The target is a type II toxin-antitoxin system HicB family antitoxin from Prevotellaceae.

Target sequence (residues unprefixed): MMEKIIVDVAWCDRNYGGSLGSNVPGAVVFTAPTFEALQKEAKESLEFHIEGLMENGEDVPEWLKNGDYEFEYNIIR

Starting antibody Fv (heavy chain H:, light chain L:, each numbered sequentially): VH: QVQLQQSGPELVRPGVSVKISCKGSGYSSKGIRMHWVKQSHAKSLEWIGVFKGPYGYRNYNQKFKGRATMTVDKSSSTAYMELARLTSEDSAIYYCARTSHNDDNPLDLDYWGQGTSVTVSS VL: DIVLTQSPASLAVSLGQRATISCRASESLYVVGINFLNWFQQKPGQPPKLLISAASTLESGVPARFIGSGSGTDFSLNIHPVEEDDTAMYFCQQLLMPPLTFGGGTKLEIK

Folding the sequences together gives this model.
């Protein structure tokens, strides 16, 4: 079963901002110049974050470790 | 504890290149997200760019694009920044800085190297 | 480029009083519920030290007397009560849009 990670996305003048939903432990935010680049940043930032949580011995849900998720983008103003 | 160790001071002539190293310790992450910052004097901090591993994504401040080259040796967790065609305006302290993963602080640049002094003499 | 304007350029504050440092951004830094603004302290001969991220989130090991506030384009760092050890340069930094930029700095002295 694939978990859904909500990615809140907003345009801010000349850049996109993104934030991952609360089912991901901690806070993950990122920016990118295009929506396509933001999608790559979301994946890369989450992978970097998970790696760091595991290195510190913090609890990481199994579905995050296994990559059993997909992003759902929520465009907000 | 994560520590960033930078290479020692450089005294060089104009027109030469310098290559500064920044070695991480106390982490084993496959990815490196490393920023480089120039400080010309007490009130002047300038972002040079960021290197994101493992795929080698690079984003340079346009002011340094074409002169600065950021690379990483993944096997040694060492980042490098090479600055070419130096002038007296490049005399500065250069820092490497990285984010930790931090579940409470999404925008961290919380680990900094000690700085590398570069002096360009005429 | 996003310009960050700090004021004052320097200030002297009596021990135990309040220091207030402002940072104004040329564009809003607020997106997706986050202000993309950091505060740094830098003492002579040392690298910058992160104090506050996301405008108001206190970094681990930083005393609670450092308080970041503001949103959008107007931000402040308050230090209360000011201690001898607070003599330093203070910088704001935006992380919303490359190139990442810093404010011009504020020198705090204890008089």
């Amino acid at each position: 079963m694939m978990e859904k990670i909500i990615v809140d996305v907003a345009w801010c003048d000349r850049n996109y901002g993104g934030s991952l939903g609360s089912n991901v432990p901690g806070a993950v935010v990122f920016t990118a110049p295009t929506f396509e680049a933001l999608q790559k940043e979301a994946k890369e930032s989450l992978e970097f974050h998970i790696e760091g949580l595991m290195e510190n011995g913090e609890d990481v849900p199994e579905w995050l470790k296994n990559g059993d998720y997909e992003f759902e983008y929520n465009i907000i103003r | 504890q994560v520590q960033l160790q930078q290479s020692g001071p450089e005294l060089v002539r104009p027109g030469v290149s310098v290559k500064i190293s920044c070695k991480g310790s106390g982490y084993s992450s496959k990815g490196i997200r490393m920023h480089w910052v120039k400080q010309s004097h007490a009130k002047s901090l300038e972002w040079i760019g960021v290197f994101k591993g493992p795929y080698g994504y690079r984003n340079y401040n346009q002011k340094f694009k074409g002169r600065a080259t950021m690379t990483v040796d993944k096997s040694s967790s060492t980042a490098y920044m090479e600055l070419a065609r130096l002038t007296s305006e490049d005399s500065a302290i250069y820092y490497c800085a990285r984010t930790s993963h931090n579940d409470d602080n999404p925008l961290d640049l919380d680990y900094w190297g000690q700085g590398t002094s570069v002096t360009v003499s005429s | 480029d996003i310009v960050l304007t700090q004021s004052p350029a320097s200030l002297a504050v009596s021990l135990g009083q309040r220091a207030t440092i402002s940072c104004r951004a040329s564009e809003s830094l607020y997106v997706v519920g986050i202000n993309f603004l950091n505060w740094f302290q830098q003492k002579p001969g040392q690298p910058p030290k992160l104090l506050i991220s996301a405008a108001s989130t206190l970094e681990s090991g930083v005393p609670a007397r450092f308080i970041g506030s503001g949103s959008g384009t107007d931000f402040s760092l308050n230090i209360h009560p000011v201690e001898e050890d607070d003599t330093a340069m203070y910088f704001c930094q935006q992380l919303l849009m490359p190139p990442l930029t810093f404010g011009g700095g504020t020198k705090l002295e204890i008089k």

All structures and effects on binding here are computed rather than measured, and may be mistaken.

Problem. In CDR-H1, H:Ser29 grazes the target's Glu51 and Glu55. What does H:S29Y do?

Solution. The edit is predicted to be neutral, so the starting design remains the reference, the best so far and the base for each new design. The tyrosine finds no lasting partner, and the backbone hydrogen bond from H:Gly31 to Glu51 is lost. The ring apparently has nothing to rest against.

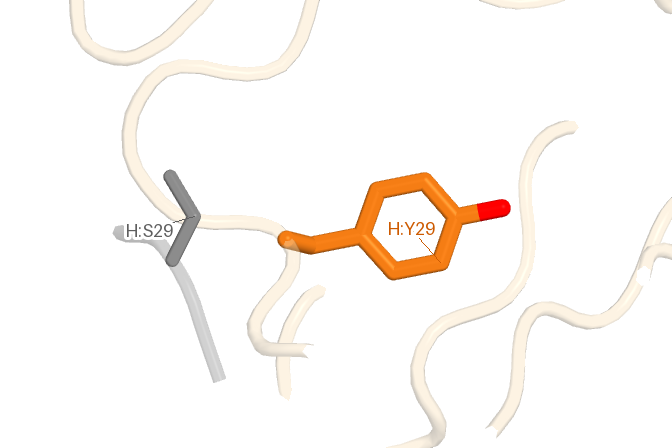
H:S29Y is shown with the old binder overlaid on the new pose, the old side chain gray and the new one orange, and no target residue (blue in close-ups) near enough to draw. In every panel, a dashed line is a polar contact in that particular model; the text follows the consensus of the predictions, so the two can differ.

Problem. H:Ser28 in CDR-H1 brushes Glu55, while L:Val32 in CDR-L1 lies on the strand residues Val9, Ala10, Gly17, Gly18 and Ser19. How does H:S28R + L:V32Y fare?

Solution. It scores far below the reference and is dropped. The complex cannot be modelled with confidence, so the new contacts are unknown. Tyrosine may be too large where valine fits closely against the strands, but the arginine could also be responsible.

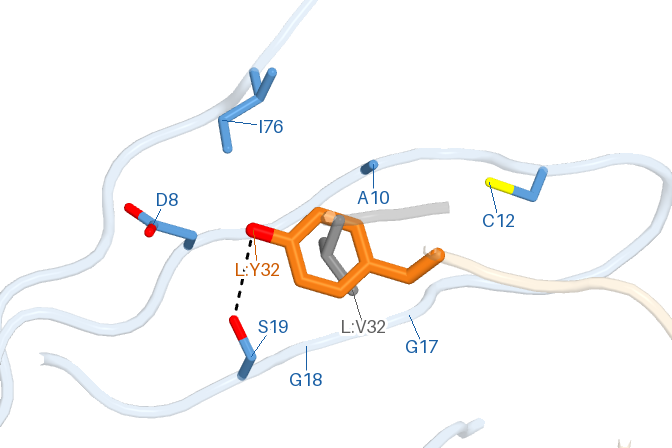
L:V32Y is shown with the target's Asp8, Ala10, Cys12, Gly17, Gly18, Ser19 and Ile76.

Problem. H:Lys52 in CDR-H2 forms a salt bridge with Glu41. H:Asp103 in CDR-H3 touches Gly26, bonds backbone to backbone with Ala27 and sits near the like charge of Glu58. What follows from H:K52R + H:D103S?

Solution. The design scores level with the reference and is not kept. Arginine bridges to both Glu41 and Glu44, while serine removes the charge repulsion but only skims Ala27. H:His101 loses its hydrogen bond to Asn56, and L:Leu96 leaves Cys12. Gains and losses may cancel.

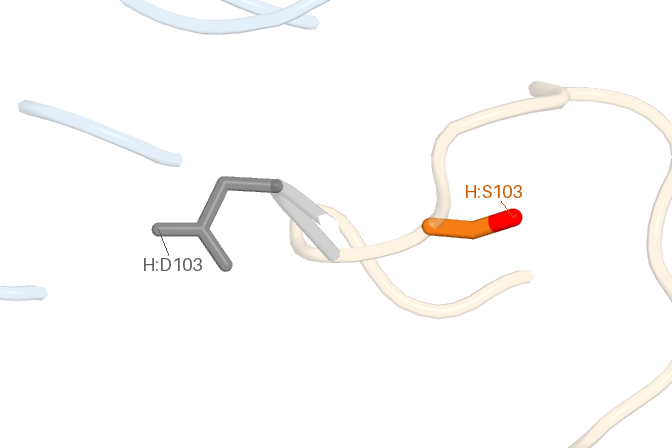
H:D103S is shown with the old binder overlaid on the new pose and no target residue in range.

Problem. H:Thr99 in CDR-H3 rests against Phe48 on the target's helix. Does H:T99I change anything?

Solution. It is predicted to be neutral, and threonine stays. Isoleucine holds no steady contact, although H:Asn102 now meets His49. Extra hydrophobic surface presumably earns nothing unless it is buried against the target.

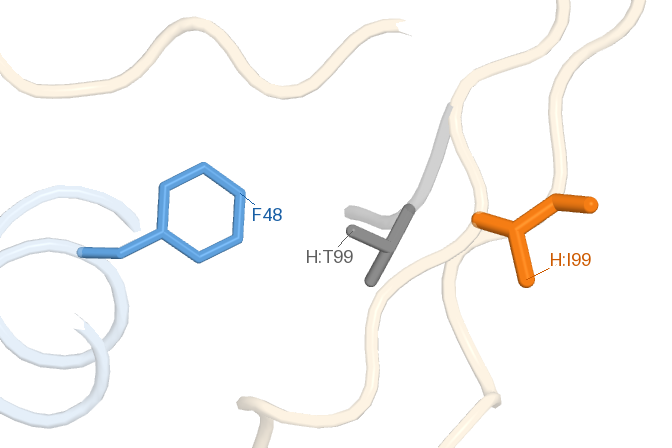
H:T99I is shown beside the target's Phe48.

Problem. H:Leu107 in CDR-H3 sits against the strand residue Val29. What happens with its isomer, in H:L107I?

Solution. The design is expected to bind about as well as the reference, which stands. Isoleucine only grazes Val29, and the H:His101 bond to Asn56 and the L:Leu96 contact with Cys12 disappear. These contacts seem to carry little weight.

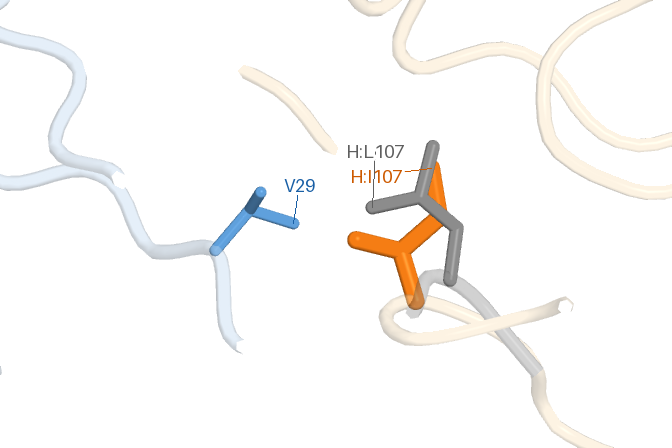
H:L107I is shown beside the target's Val29.

Problem. H:Arg98 in CDR-H3 makes glancing contact with Phe48. What comes of removing its charge with H:R98L?

Solution. The edit is predicted to be neutral and is set aside. Leucine has no stable partner, but the loop's contacts shift. H:His101 meets Phe48 and Glu51, H:Asn102 takes over the bond to Asn56, H:Asp103 no longer sits near Glu58, and H:Pro106 leaves Ala27. This looks like an even trade.

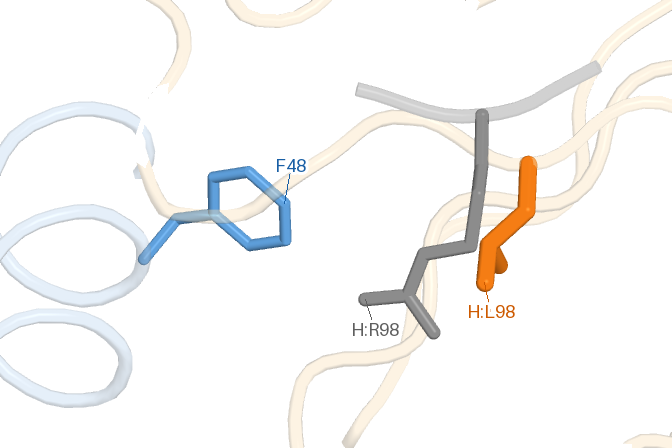
H:R98L is shown with the target's Phe48.

Problem. L:Val31 in CDR-L1 lies on Ala10, Cys12 and Gly17. What does one more carbon, in L:V31I, do?

Solution. This design is expected to be a stronger binder and becomes the reference. Isoleucine covers Ala10, Trp11, Tyr16 and Gly17. Its longer branch probably fits the strand surface more fully, enough to outweigh the contacts lost between H:Leu107 and Val29, L:Val32 and Val9, and L:Leu96 and Cys12.

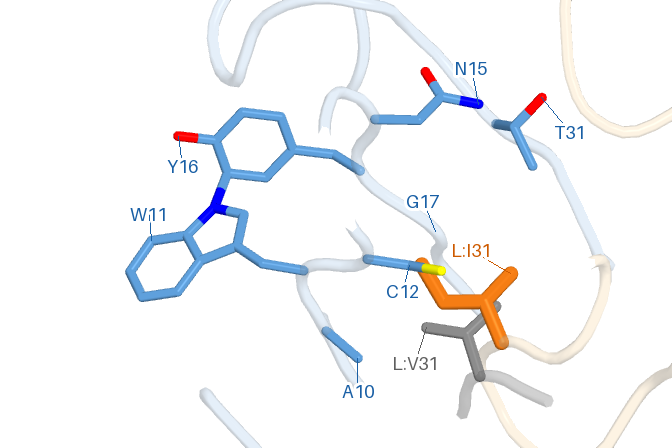
L:V31I is shown among the target's Ala10, Trp11, Cys12, Asn15, Tyr16, Gly17 and Thr31.

Problem. L:Leu96 in CDR-L3 hydrogen-bonds through its backbone to Asn15 and Thr31. How does a positive charge, from L:L96K, fare here?

Solution. It scores above the reference and is carried forward. Lysine keeps those bonds, lies along Cys12 and Asn15, hydrogen-bonds to the Cys12 backbone and forms a salt bridge with Asp13. Elsewhere, L:Glu27 touches Asp13, H:Asp103 touches Leu53, and the H:His101 backbone bonds to Asn56. The likely advantage is that lysine's carbon stem can pack while its charged tip pairs with an acid, which leucine cannot do.

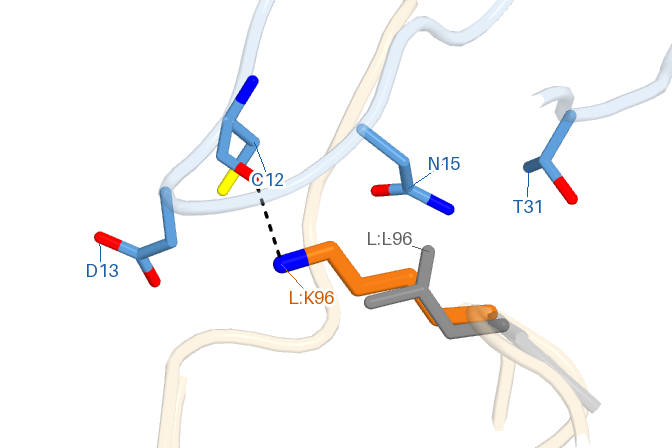
L:L96K is shown with the target's Cys12, Asp13, Asn15 and Thr31.

Problem. H:Lys52 pairs with Glu41 and now leans on Glu44, while L:Met97 in CDR-L3 lies against Arg14 and Asn15. What about H:K52R + L:M97S?

Solution. The pair is predicted to be deleterious and is discarded. Arginine again bridges both glutamates, and serine touches Arg14 and hydrogen-bonds to Asn15. However, the backbone bonds from L:Lys96 to Asn15 and from H:His101 to Asn56 are lost. Since H:K52R also appears in a neutral design, losing methionine's packing is the likelier cause, though neither edit is tested alone.

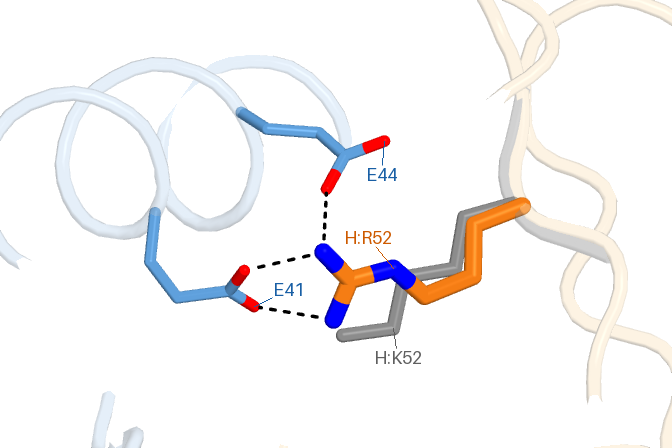
H:K52R is shown with the target's Glu41 and Glu44.

Problem. L:Tyr30 in CDR-L1 only brushes Cys12. What is the effect of L:Y30V?

Solution. The design is expected to be a much weaker binder, so tyrosine stays. Valine brushes Cys12 too. CDR-L1 gains contacts with Ala10 and Val29, while the heavy chain loses some with Glu44, Leu53 and Asn56. These shifts do not explain so large a drop. Perhaps the ring supports the shape of its loop.

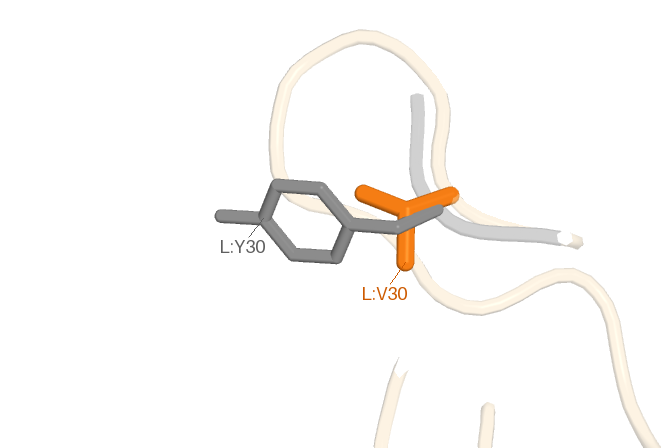
L:Y30V is shown with no target residue close enough to draw.

Problem. H:Asp103 bonds to the Ala27 backbone, touches Leu53 and remains near Glu58. What does the longer acid of H:D103E bring?

Solution. It scores about the same, and the reference is unchanged. Glutamate keeps these contacts and adds Gly26, and the H:Ser28 backbone bonds to Glu55. The like charge near Glu58 persists. With serine also tolerated in a paired design, this side chain seems to matter little.

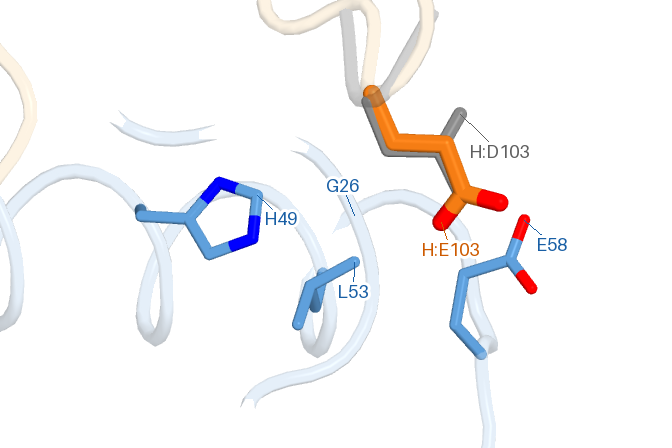
H:D103E is shown with the target's Gly26, His49, Leu53 and Glu58.

Problem. In the present reference, H:Thr99 just skims Phe48. How does an acid, from H:T99D, do there?

Solution. The predicted effect is neutral, and the edit is not kept. Aspartate skims Phe48 as well. A backbone bond forms from H:Ser28 to Glu55, while that from H:His101 to Asn56 goes. A position that accepts both isoleucine and aspartate probably contributes little through its side chain.

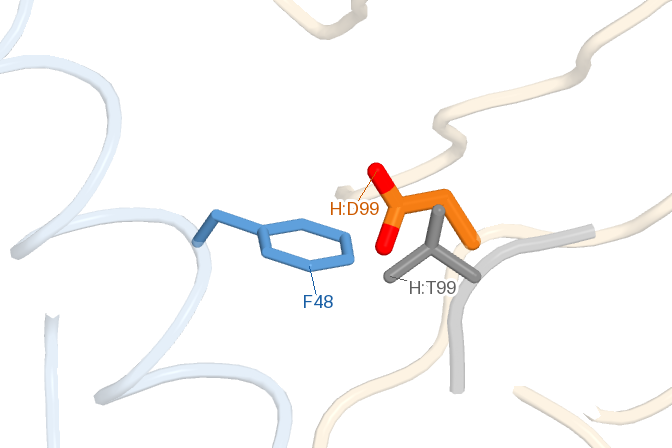
H:T99D is shown next to the target's Phe48.

Problem. H:Gly31 in CDR-H1 bonds through its backbone to Glu51, and H:Pro54 in CDR-H2 hardly reaches Glu44 and Glu47. Where does H:G31Y + H:P54L land?

Solution. The pair is predicted to be beneficial, and this design becomes the reference. Tyrosine lies against Phe48 and Glu51, and leucine against Glu44 and Glu47. The L:Ser28 backbone gains a bond to Asp13, while CDR-H3 gives up contacts with Leu53 and Asn56. The larger side chains plausibly cover more of the helix, including the glutamates' carbon stems, but neither can be credited separately.

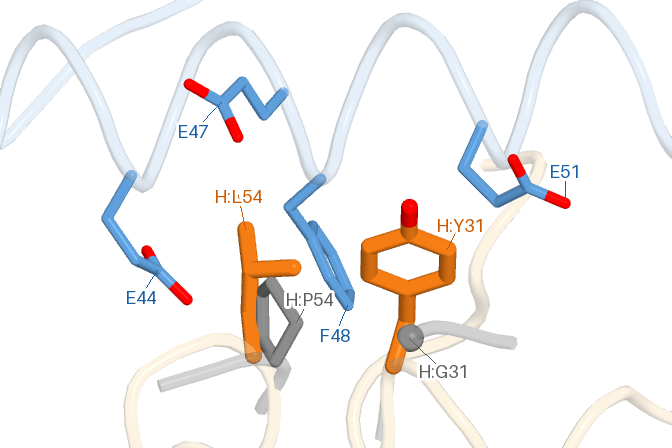
H:G31Y + H:P54L is shown with the target's Glu44, Glu47, Phe48 and Glu51.

Problem. H:Thr99 still grazes Phe48, and H:Asp104, also in CDR-H3, has no regular target partner. What does H:T99P + H:D104L do?

Solution. It scores far below the reference and is rejected. Proline rests on Phe48, and leucine contacts Ala27 and Val29, with a backbone bond to the latter. CDR-H1 gains contacts too. In CDR-H2, however, H:Tyr55 loses its hydrogen bond and packing with Glu47, and H:Tyr57 leaves Glu44. Either edit may reshape CDR-H3 at the expense of that hold on the helix, so new local contacts need not mean a better design.

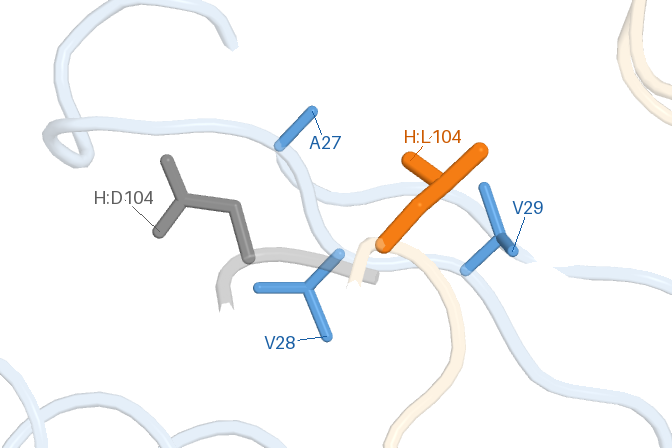
H:D104L is shown with the target's Ala27, Val28 and Val29, the old binder overlaid on the new pose.

Problem. H:Asn102 in CDR-H3 has no lasting contact with the target. What results from H:N102L?

Solution. Binding is expected to stay about the same, and the reference holds. Leucine finds no partner either, which probably explains the result. Elsewhere L:Ile34 meets Val29, L:Ser28 loses its bond to Asp13, and L:Lys96 stops packing against Asn15.

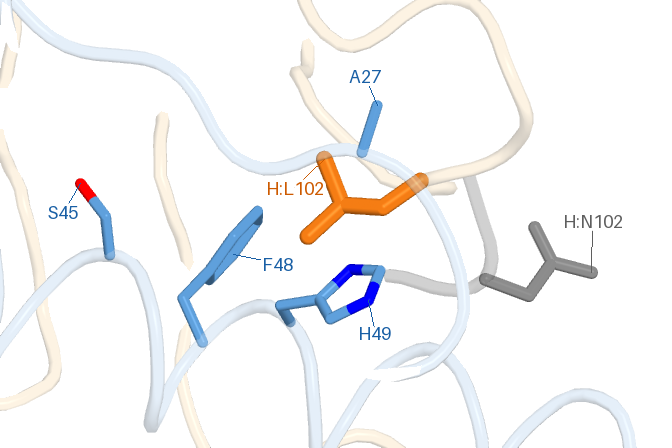
H:N102L is shown with the target's Ala27, Ser45, Phe48 and His49, the old binder overlaid on the new pose.

Problem. H:Ile32 in CDR-H1 does not steadily touch the target. How does H:I32L compare?

Solution. It scores alongside the reference and is not adopted. Leucine also stays clear of the target, and only the L:Ser28 bond to Asp13 is lost. A similar side chain outside the contact surface presumably disturbs little.

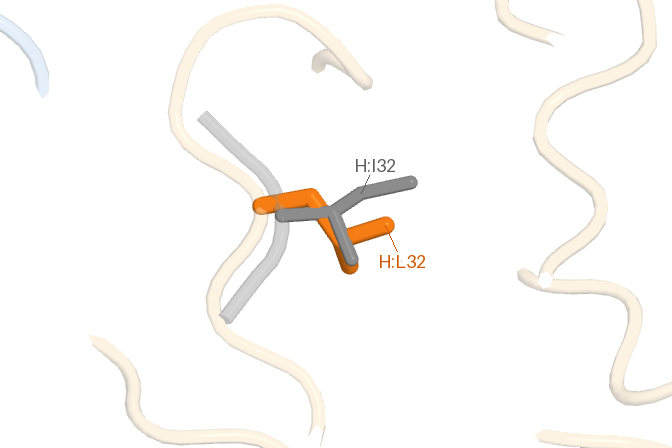
H:I32L is shown with no target residue within drawing range.

The best design overall is L:V31I + L:L96K + H:G31Y + H:P54L. It scores far above the starting antibody, and its interface is predicted with moderate confidence.

Final sequence: VH: QVQLQQSGPELVRPGVSVKISCKGSGYSSKYIRMHWVKQSHAKSLEWIGVFKGLYGYRNYNQKFKGRATMTVDKSSSTAYMELARLTSEDSAIYYCARTSHNDDNPLDLDYWGQGTSVTVSS VL: DIVLTQSPASLAVSLGQRATISCRASESLYIVGINFLNWFQQKPGQPPKLLISAASTLESGVPARFIGSGSGTDFSLNIHPVEEDDTAMYFCQQLKMPPLTFGGGTKLEIK

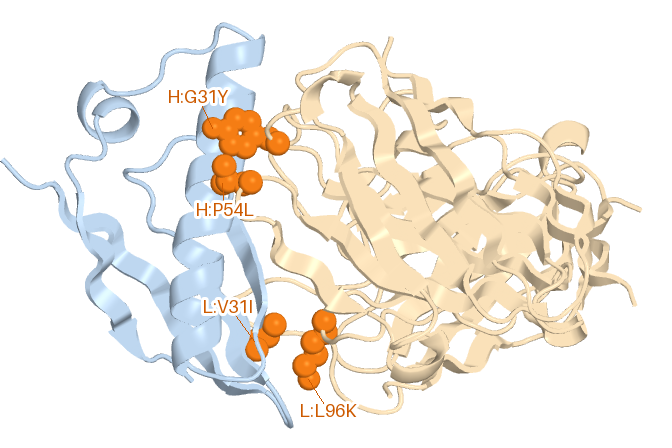
The whole final complex is shown with the target pale blue, the binder pale orange and the side chains that differ from the start as orange spheres.

What, then, does this target want from a binder? On its strands, the predictions favor closely fitting hydrophobic side chains: isoleucine over valine at L:31, L:Val32 against Gly17, Gly18 and Ser19, and L:Phe36 and H:Pro106 on Val29. At the neighboring loop they favor lysine at L:96, pairing with Asp13. Beside it, L:Glu27 forms a salt bridge with Arg14, and L:Met97 covers Arg14 and Asn15.

Along the helix, the predictions favor bulky side chains flanked by positive charges. H:Tyr31 and H:Leu54, tested only together, cover Glu44, Glu47, Phe48 and Glu51. H:Lys52 and H:Arg33 pair with Glu41 and Glu44 respectively, H:Tyr55 hydrogen-bonds to Lys43 and Glu47, and H:Tyr57 rests on Glu44.

The single edits tried in CDR-H3 bring no predicted gain. The predictions favor keeping L:Tyr30, however little it touches the target. They also argue against tyrosine at L:32 with arginine at H:28, serine at L:97 with arginine at H:52, and proline at H:99 with leucine at H:104, although the blame within each pair remains uncertain.